Interface mutations in a minibinder against Phytoplasma YbeY

The starting design is a largely helical 68-residue minibinder that cannot be placed reliably on its target, the endoribonuclease YbeY from Phytoplasma. All structures and changes in binding described here come from computation, not measurement.

Target sequence: MDVKIINNTNFEINNLSIVLTQIFQNLDIGKKMNIIFVSDKYMKKVNNFYLKKNYTTDVLAFNDYTNDISLGDILIALPKAFKQAIQHNIRDEQEISFLALHGYFHLKGYEDKTEESLCEMIDLQQKILKKHNLHFDYY

Starting binder sequence: MSQAEEVRKLIEANKGKEGYDLFLILLLIYIIENPDEFESEEAVEEMEEITLEARREEYGKDPNFSSR

Computed backbone of the complex, before any changes:
Amino acid sequence: MDVKIINNTNFEINNLSIVLTQIFQNLDIGKKMNIIFVSDKYMKKVNNFYLKKNYTTDVLAFNDYTNDISLGDILIALPKAFKQAIQHNIRDEQEISFLALHGYFHLKGYEDKTEESLCEMIDLQQKILKKHNLHFDYY
Amino acid sequence: MSQAEEVRKLIEANKGKEGYDLFLILLLIYIIENPDEFESEEAVEEMEEITLEARREEYGKDPNFSSR
Repeated sequence: MDVKIINNTNFEINNLSIVLTQIFQNLDIGKKMNIIFVSDKYMKKVNNFYLKKNYTTDVLAFNDYTNDISLGDILIALPKAFKQAIQHNIRDEQEISFLALHGYFHLKGYEDKTEESLCEMIDLQQKILKKHNLHFDYY
Repeated sequence: MSQAEEVRKLIEANKGKEGYDLFLILLLIYIIENPDEFESEEAVEEMEEITLEARREEYGKDPNFSSR
């Protein structure tokens, strides 16, 4: 799939952009999607407005219901994601790729509201990550 | 002319163009990250709501929430 990566943070993302392009290039051939890196401040505003939640989150996925080619947009709170990589004792690329794939599977219609459905999504994500040497133990 | 009306005009001028969804994302980022460029905290809040509502109209429903 054609993935457009937009960086709206002050962090360097060249390596992340290469890795994410490689992960998605062989998924859903002929489709497209945006990945937008945002601040925690931006994510909190969006999450509060749309979902009525008083806290920030790491990833949001917006379906594009107007287009057969575009899956939609994935927003990633990049500062929060870097903190999560440290907390999980993994590389930034592993954490960011995991979050991007989680958003991608939401755009594909997967749900994560039960323990069983969440485990299914995580297994799908880790299987893809394994092909790119990015998989890790999800404790 | 209020800053909110300026934002409404800018959104309307871009509506239906290629990249409109991305334009709304970038506009909102600019407003949130540069609050001292605007007349007041109230003006910032109003411009944010206008832009967020335009995004909701573009997608037709609220986003899917995802967290680890």

Mutations are always in the binder. Each variant is built on the running best, initially the starting design, and compared with it.

The Leu22Phe+Glu53Ile variant is predicted to grip the target more loosely than the starting design. It places a larger, aromatic side chain in the second helix and swaps an acid for a branched hydrophobic residue in the third. Neither design has a dependable placement on the target, so contacts cannot explain the decline. Both mutations are dropped.

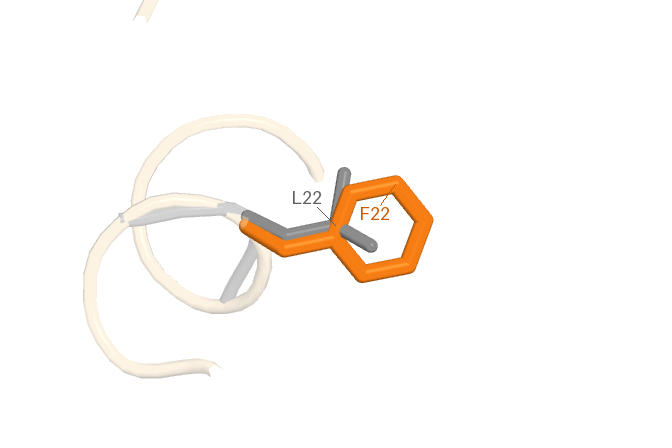
Leu22Phe, with the old binder laid onto the new pose and the old side chain in gray and the new in orange; target residues, blue in other close-ups, are too distant to be drawn. Only one of the repeated predictions is pictured each time, with dashes for its possible hydrogen bonds; the text follows the consensus of the predictions, so the two can differ.

Predicted binding improves after Ile29Ala. The binder now takes a defined position, with Ala29 in its second helix resting against target Asn8 and Tyr42. A plausible reason is that the bulky isoleucine keeps the helix away from this surface, whereas a methyl group lets it settle. This variant becomes the running best.

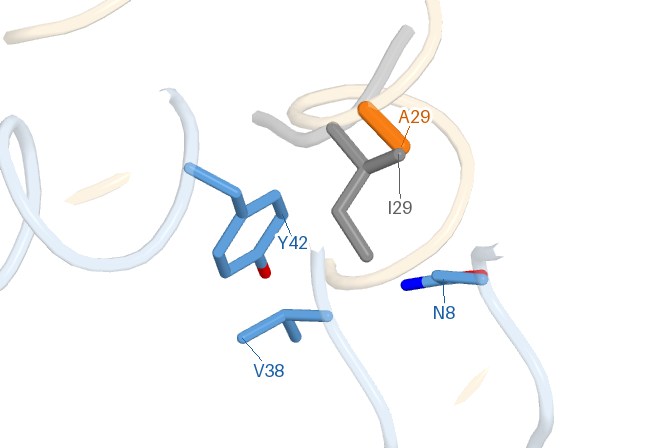
Ile29Ala with target Asn8, Val38 and Tyr42.

With Arg56Ala+Asp62Met, the modelled complex stays about as stable as before. Ala56 lies against target Phe49 and Tyr50 as the arginine does, suggesting that this contact does not need a long, charged side chain. Binder loop residue 62 moves from target Tyr65 to Leu51, and binder Asn64 gains a hydrogen bond to the backbone of target His106. These shifts bring no net benefit, and the pair is not kept.

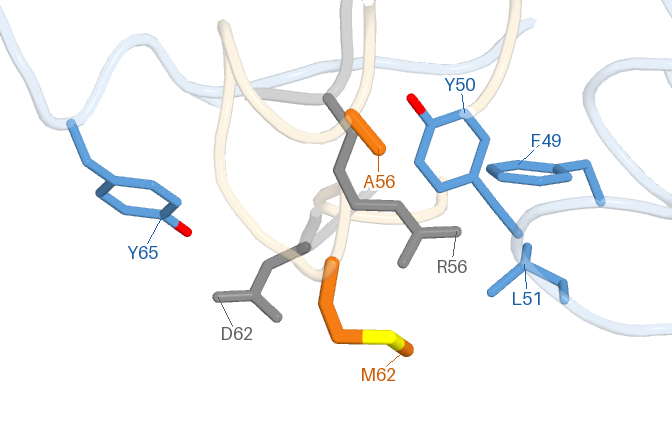
Arg56Ala+Asp62Met with target Phe49, Tyr50, Leu51 and Tyr65.

Tyr59Phe, in the third helix, leaves predicted binding as it is. The tyrosine only grazes target Asp64, and the phenylalanine makes similarly faint contact with target Asn63 and Asp64, so the hydroxyl appears to contribute little. Binder Pro63 loses contact with target Leu51 at no evident cost. The running best is unchanged.

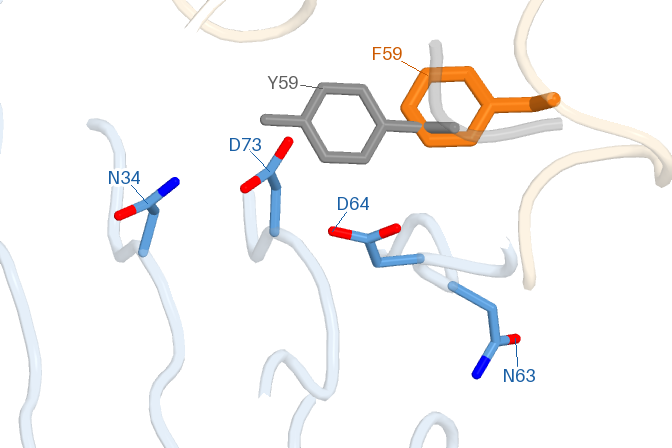
Tyr59Phe with target Asn34, Asn63, Asp64 and Asp73.

Leu28Ile+Tyr59Ala is expected to give a poorer binder than the running best. Ile28 keeps the leucine's contact with target Tyr42, while Ala59 just brushes target Asn63 and Tyr65. The backbone of binder Leu52 gains a hydrogen bond to target Tyr50, and binder Pro63 parts from target Leu51, as it does harmlessly with Tyr59Phe. Either the missing ring or the isoleucine's branch next to the helix backbone could be responsible. Neither mutation is retained.

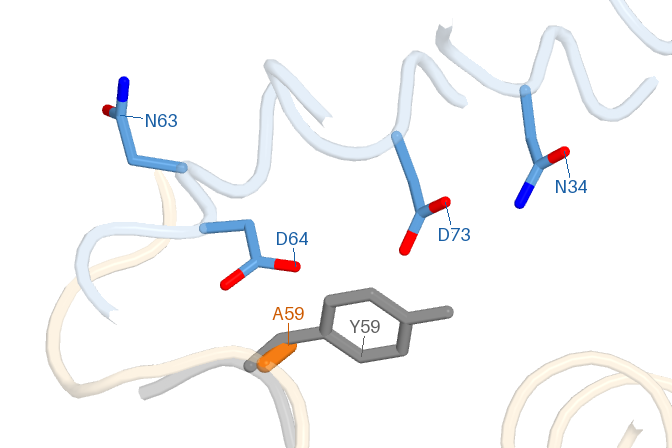
Tyr59Ala with target Asn34, Asn63, Asp64 and Asp73.

The Leu52Ile variant's computed hold on the target is looser than that of the running best. Leu52, in the third helix, sits against target Phe49. Isoleucine reaches both that residue and target Tyr50, but binder Arg56 loses its own contact with Phe49. Leucine and isoleucine are the same size, so shape is the likely cause: branching at the beta carbon suits a helix less well and may alter how it meets these rings. Leu52 stays.

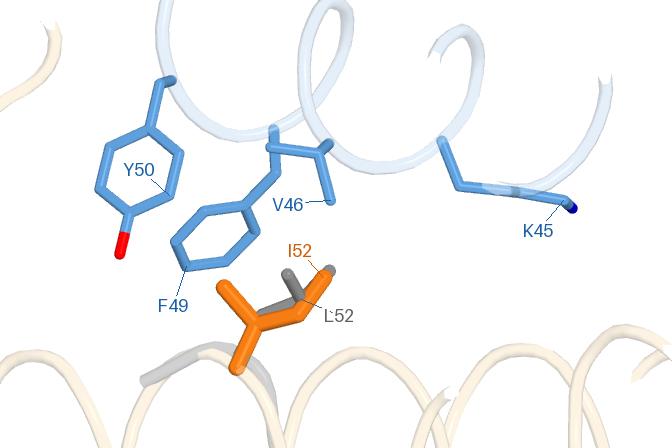
Leu52Ile with target Lys45, Val46, Phe49 and Tyr50.

Predicted binding remains comparable after Ser66Val+Arg68Asn. In the binder's short strand, Ser66 hydrogen-bonds to target His102, whereas valine leans on target Leu51, Thr57 and Leu60. The terminal Arg68 has a salt bridge to target Glu95, a hydrogen bond to target His88 and nearby hydrophobic contacts, all replaced by a light touch between asparagine and target Asp58. New contacts from binder Phe65 to target Val59, Ala61 and Gly103 may compensate. The pair is not carried forward.

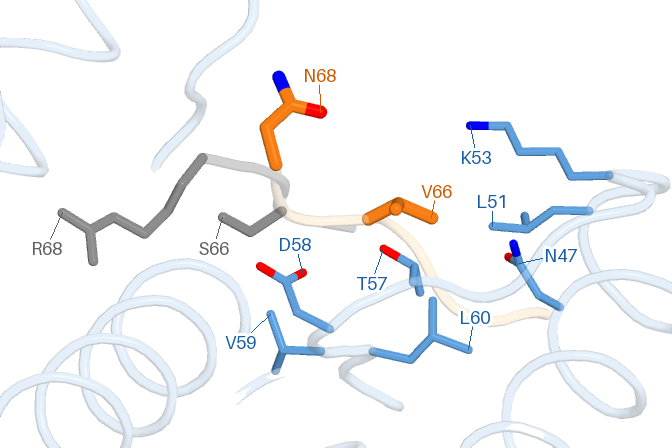
Ser66Val+Arg68Asn with target Leu51, Thr57, Asp58, Val59 and Leu60.

With Arg56Glu, the complex is predicted to hold as before. Glutamate preserves the contacts with target Phe49 and Tyr50, and the backbone of binder Phe65 gains a hydrogen bond to target His106. Tolerance of a reversed charge, together with the earlier alanine, suggests that charge matters little at this position. The running best keeps Arg56.

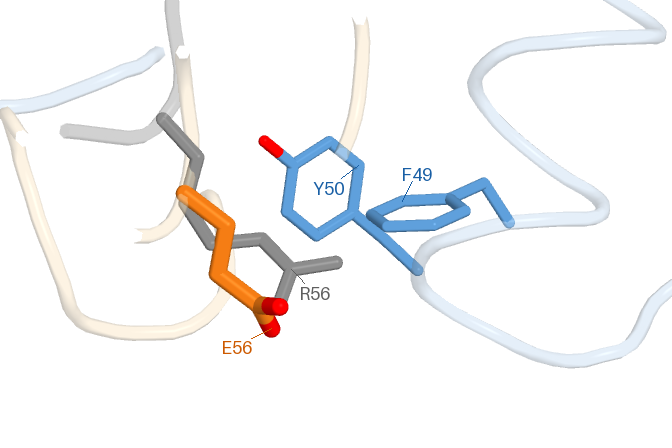
Arg56Glu with target Phe49 and Tyr50.

Leu52Val+Tyr59Lys, both in the third helix, weakens modelled binding. Val52 contacts target Phe49 and Tyr50, with a backbone hydrogen bond to the latter, and Lys59 turns a faint contact with target Asp64 into a salt bridge. Binder Glu48 shifts from target Lys45 to Phe49, while binder Arg56 again loses Phe49. The resemblance to Leu52Ile points to beta branching, although the lysine may also contribute. Both mutations are discarded.

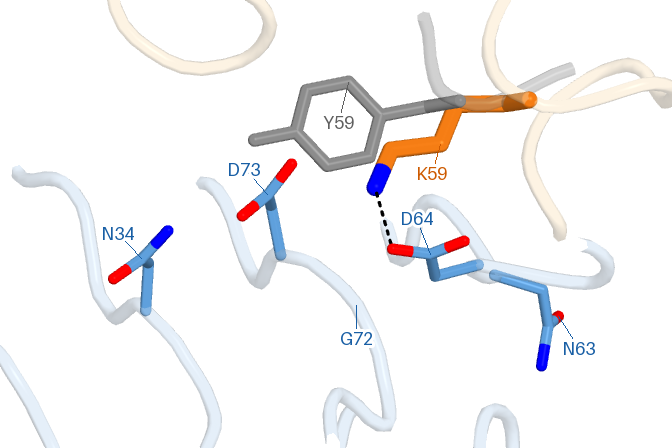
Tyr59Lys with target Asn34, Asn63, Asp64 and Asp73.

Tyr59Phe+Lys61Asp is predicted to give a better binder than the running best. Phe59 now rests on target Thr66, while binder loop residue 61 only skims target Tyr50 as either lysine or aspartate. Binder Ile25 gains contact with target Asp73 and binder Arg55 with target Phe62, although binder Arg56 and Pro63 lose target Tyr50 and Leu51, respectively. Because Tyr59Phe alone is neutral, the gain probably comes from Asp61 or from the combination, perhaps through a change in loop conformation. Both mutations enter the running best.

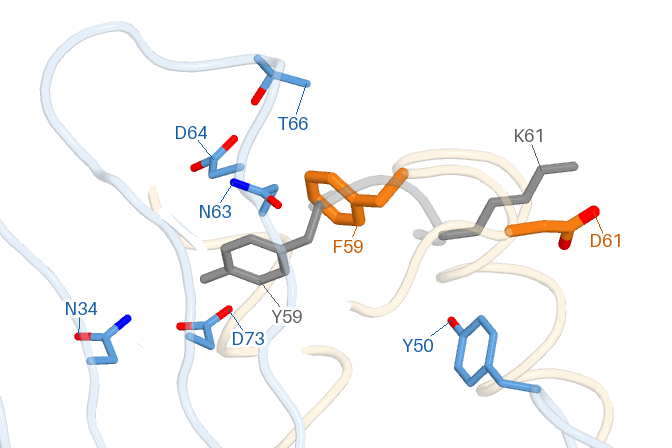
Tyr59Phe+Lys61Asp with target Tyr50, Asn63, Asp64 and Thr66.

The Glu49Gln variant's predicted grip is neither tighter nor looser than before. The neutral amide in the third helix makes fuller contact with target Phe49 than the acid does, while the backbone of binder Phe65 loses its hydrogen bond to target His106. These changes may offset each other or simply be minor. Glu49 is retained.

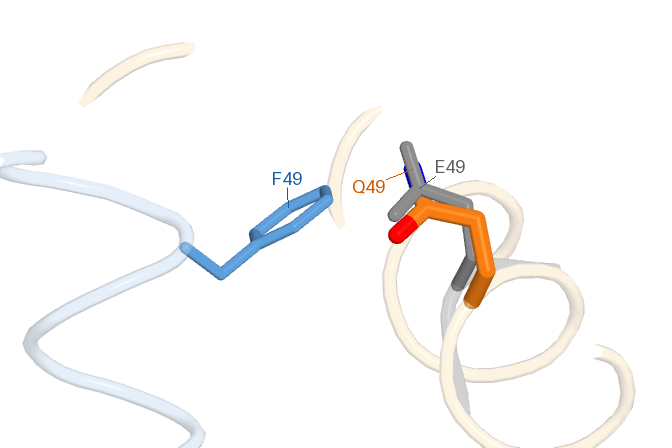
Glu49Gln with target Phe49.

Computed binding deteriorates sharply after Glu33Arg+Glu58Leu, and the binder can no longer be positioned with confidence. In the running best, Glu33 in the second helix hydrogen-bonds to target Ser39, whereas Glu58 in the third hardly reaches target Thr66. Arginine is the more likely culprit, since it removes a hydrogen-bond acceptor and would bring positive charge near target Lys41, but neither mutation is tested alone. The pair is rejected.

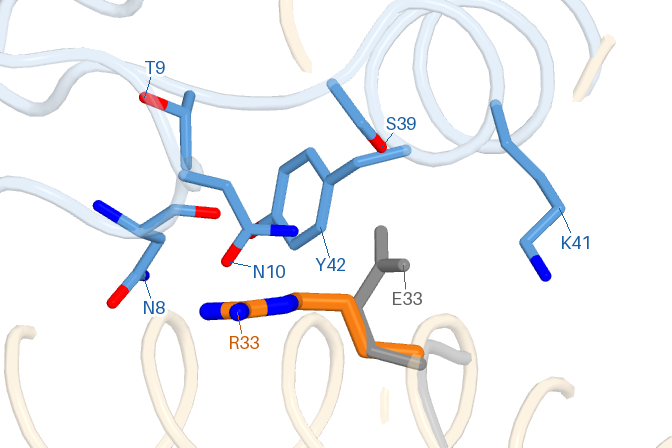
Glu33Arg, with the variant laid onto the earlier design's pose, beside target Asn8, Ser39, Lys41 and Tyr42.

With Ser66Ala, the modelled complex remains about as stable as before. The serine hydrogen-bonds to target His102 through its side chain and to target Thr57 through its backbone. Alanine makes only glancing contact with the target stretch from Thr57 to Leu60, and binder Phe65 loses target Leu60. As the earlier valine also suggests, the hydroxyl seems dispensable. The mutation is not adopted.

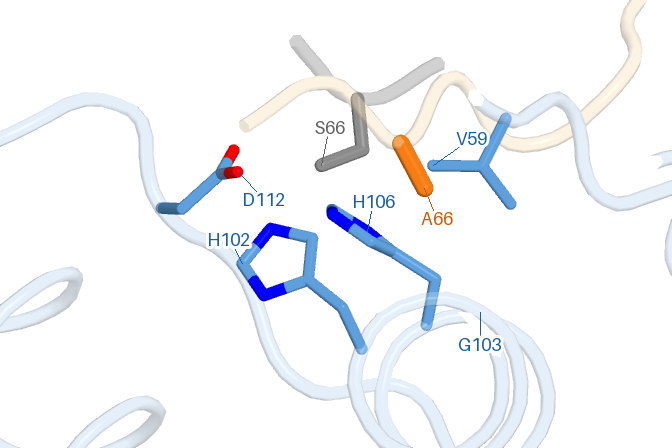
Ser66Ala with target Val59, His102, His106 and Asp112.

Arg55Met+Glu58Phe, in the third helix, greatly strengthens predicted binding. Met55 keeps the contact with target Phe62 but gives up the arginine's salt bridge to target Asp73, and Phe58, like the glutamate, only grazes target Thr66. Binder Asp21, Ile25 and Leu52 gain contacts with target Asp73, Leu75 and Val46, respectively, while binder Asn64 and Phe65 lose hydrogen bonds to target Asn63 and His106. A flexible, nonpolar methionine may suit the aromatic surface better and let both helices seat more closely, but its effect cannot be separated from that of Phe58. Both mutations are carried forward.

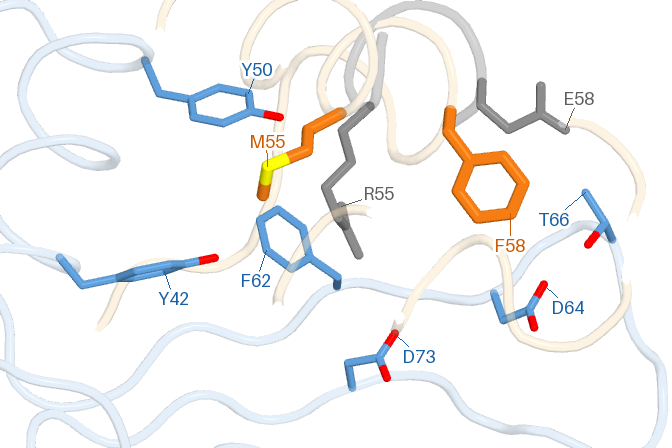
Arg55Met+Glu58Phe with target Tyr50, Phe62, Thr66 and Asp73.

Leu52Ile+Pro63Leu is expected to bind less well than the running best. Ile52 trades target Val46 for Tyr50, and binder Glu53 and Arg56 both come away from target Phe49. In the loop before the strand, Leu63 keeps the proline's contacts with target Tyr50 and Phe62 but not Leu60. Leu52Ile is already unfavorable on its own, so the cost of replacing the proline is uncertain. Neither mutation is kept.

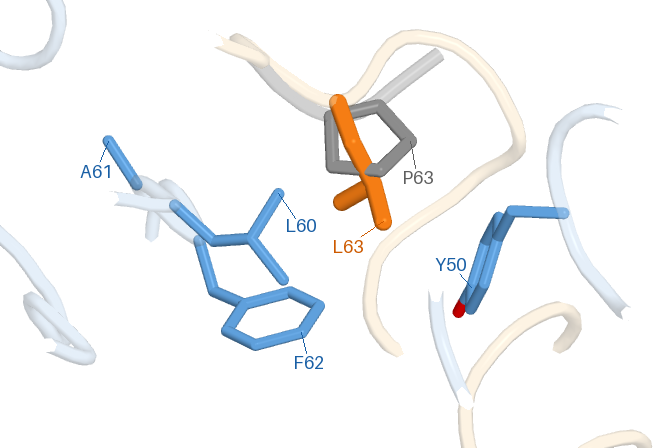
Pro63Leu with target Tyr50, Leu60, Ala61 and Phe62.

The Ala29Phe+Pro63Leu variant has a looser predicted grip than the running best. Phe29 touches target Asn8 as well as Tyr42, but binder Glu33 loses its hydrogen bond to target Ser39 and binder Ile25 leaves target Leu75. This fits the idea that bulk at position 29 displaces the second helix. Leu63 again lacks the contact with target Leu60, however, so either mutation could contribute. Both are set aside.

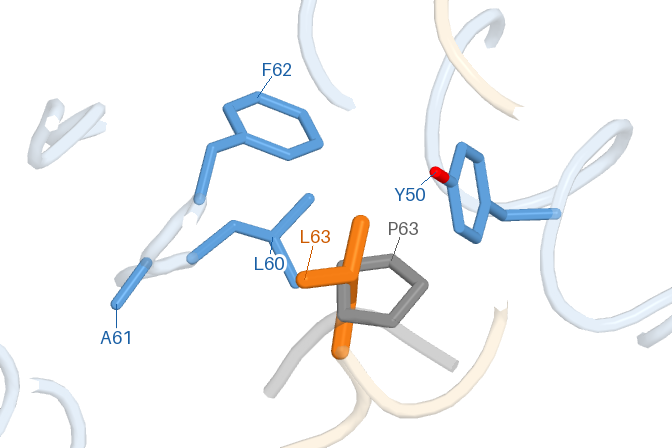
Pro63Leu in this variant, with target Tyr50, Leu60, Ala61 and Phe62.

Modelled binding declines after Phe58Asp+Phe65Ser. Phe65, in the binder's strand, nestles among target Val46, Asn47, Tyr50, Leu51, Thr57 and Leu60, and serine retains only Leu60. Asp58 makes no lasting contact with the target. Vacating a largely hydrophobic pocket is the simplest explanation, though the return of an acid at position 58 may also undo part of the earlier gain. The running best keeps both phenylalanines.

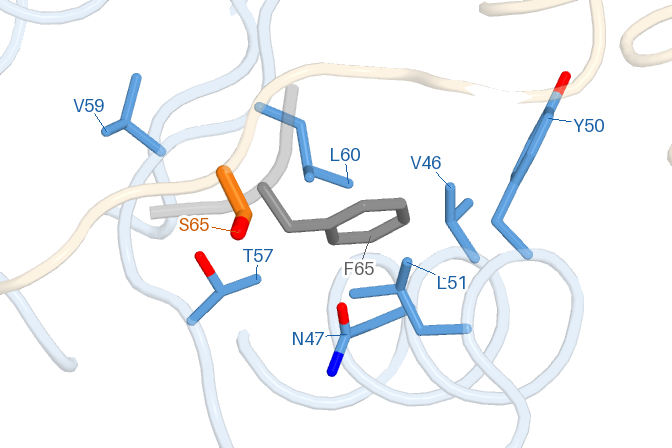
Phe65Ser with target Val46, Asn47, Tyr50, Leu51, Thr57 and Leu60.

Owing to Ile25Val+Pro63Trp, the complex is predicted to weaken. The shorter Val25 in the second helix still meets target Ile36 and Leu75 but no longer Asp73. Trp63 adds target Val46 to the proline's contacts, yet binder Ser66 loses hydrogen bonds to target His106 and Asp112, and binder Glu49 leaves target Phe49. The large indole may disturb the adjoining strand, or valine may fill its site less well. The pair is dropped.

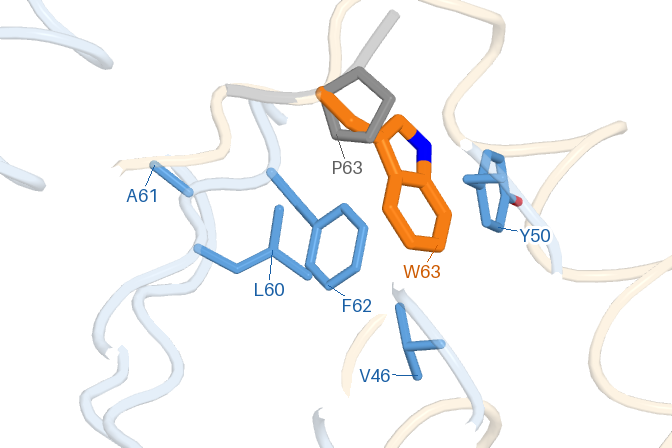
Pro63Trp with target Val46, Tyr50, Leu60 and Phe62.

Phe59Tyr, which restores the starting residue, leaves computed binding essentially unchanged. The ring stays against target Phe62, and the tyrosine adds a hydrogen bond to target Asp73. Losses elsewhere may balance this: binder Gly60 gives up its backbone hydrogen bond to target Tyr50, and binder Ile25 and Phe65 part from target Leu75 and Thr57, respectively. Phe59 remains.

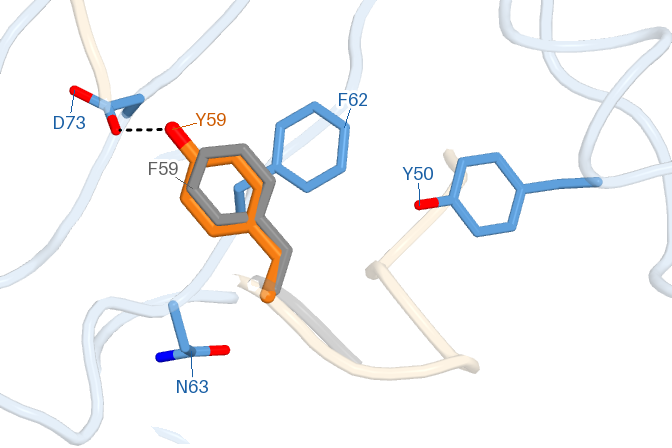
Phe59Tyr with target Tyr50, Phe62, Asn63 and Asp73.

The best design overall carries Ile29Ala+Arg55Met+Glu58Phe+Tyr59Phe+Lys61Asp. It is predicted to bind far better than the starting design, and its interface is modelled with confidence.

Final binder sequence: MSQAEEVRKLIEANKGKEGYDLFLILLLAYIIENPDEFESEEAVEEMEEITLEAMREFFGDDPNFSSR

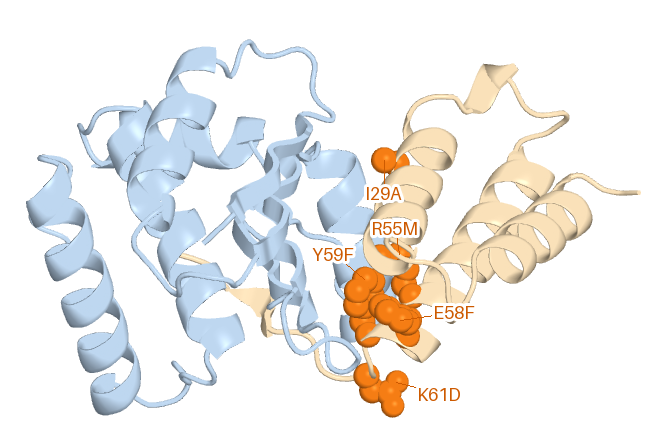
The whole final complex, with the target in pale blue, the binder in pale orange and the side chains that differ from the start as orange spheres.

Against this target, the predictions favor a closely fitted hydrophobic face with polar contacts around it. On the binder's second helix, Leu22 and Ile25 cover the strand surface around target Ile36, while Leu28, Ala29 and Ile32 gather around target Tyr42. Position 29 does best with a small side chain. Binder Glu33 is worth preserving as a hydrogen-bond partner for target Ser39, and binder Glu18 and Glu48 form salt bridges to target Lys32 and Lys45, although their importance is untested.

On the third helix, the predictions favor leucine at position 52 against target Val46 and Phe49, methionine at 55 against target Phe62 in combination with phenylalanine at 58, and either phenylalanine or tyrosine at 59. Beyond the helix, they favor aspartate at 61 alongside Phe59, proline at 63, and a hydrophobic ring at 65 in the pocket lined by target Tyr50, Leu51 and Leu60. The binder's strand pairs through its backbone with target Asp58, Val59 and Ala61, which may explain why the side chain at 66 can vary. Binder positions 49, 56, 62 and 68 also tolerate the substitutions tried.

The clearest feature to avoid is beta branching at binder position 52. Paired mutations also caution, less conclusively, against a large ring at 29, arginine at 33, loss of the ring at 59 or 65, and bulky replacements for Pro63. An added salt bridge or hydrogen bond does not by itself ensure better predicted binding, which appears to depend more on how well both helices and the strand fit the target together.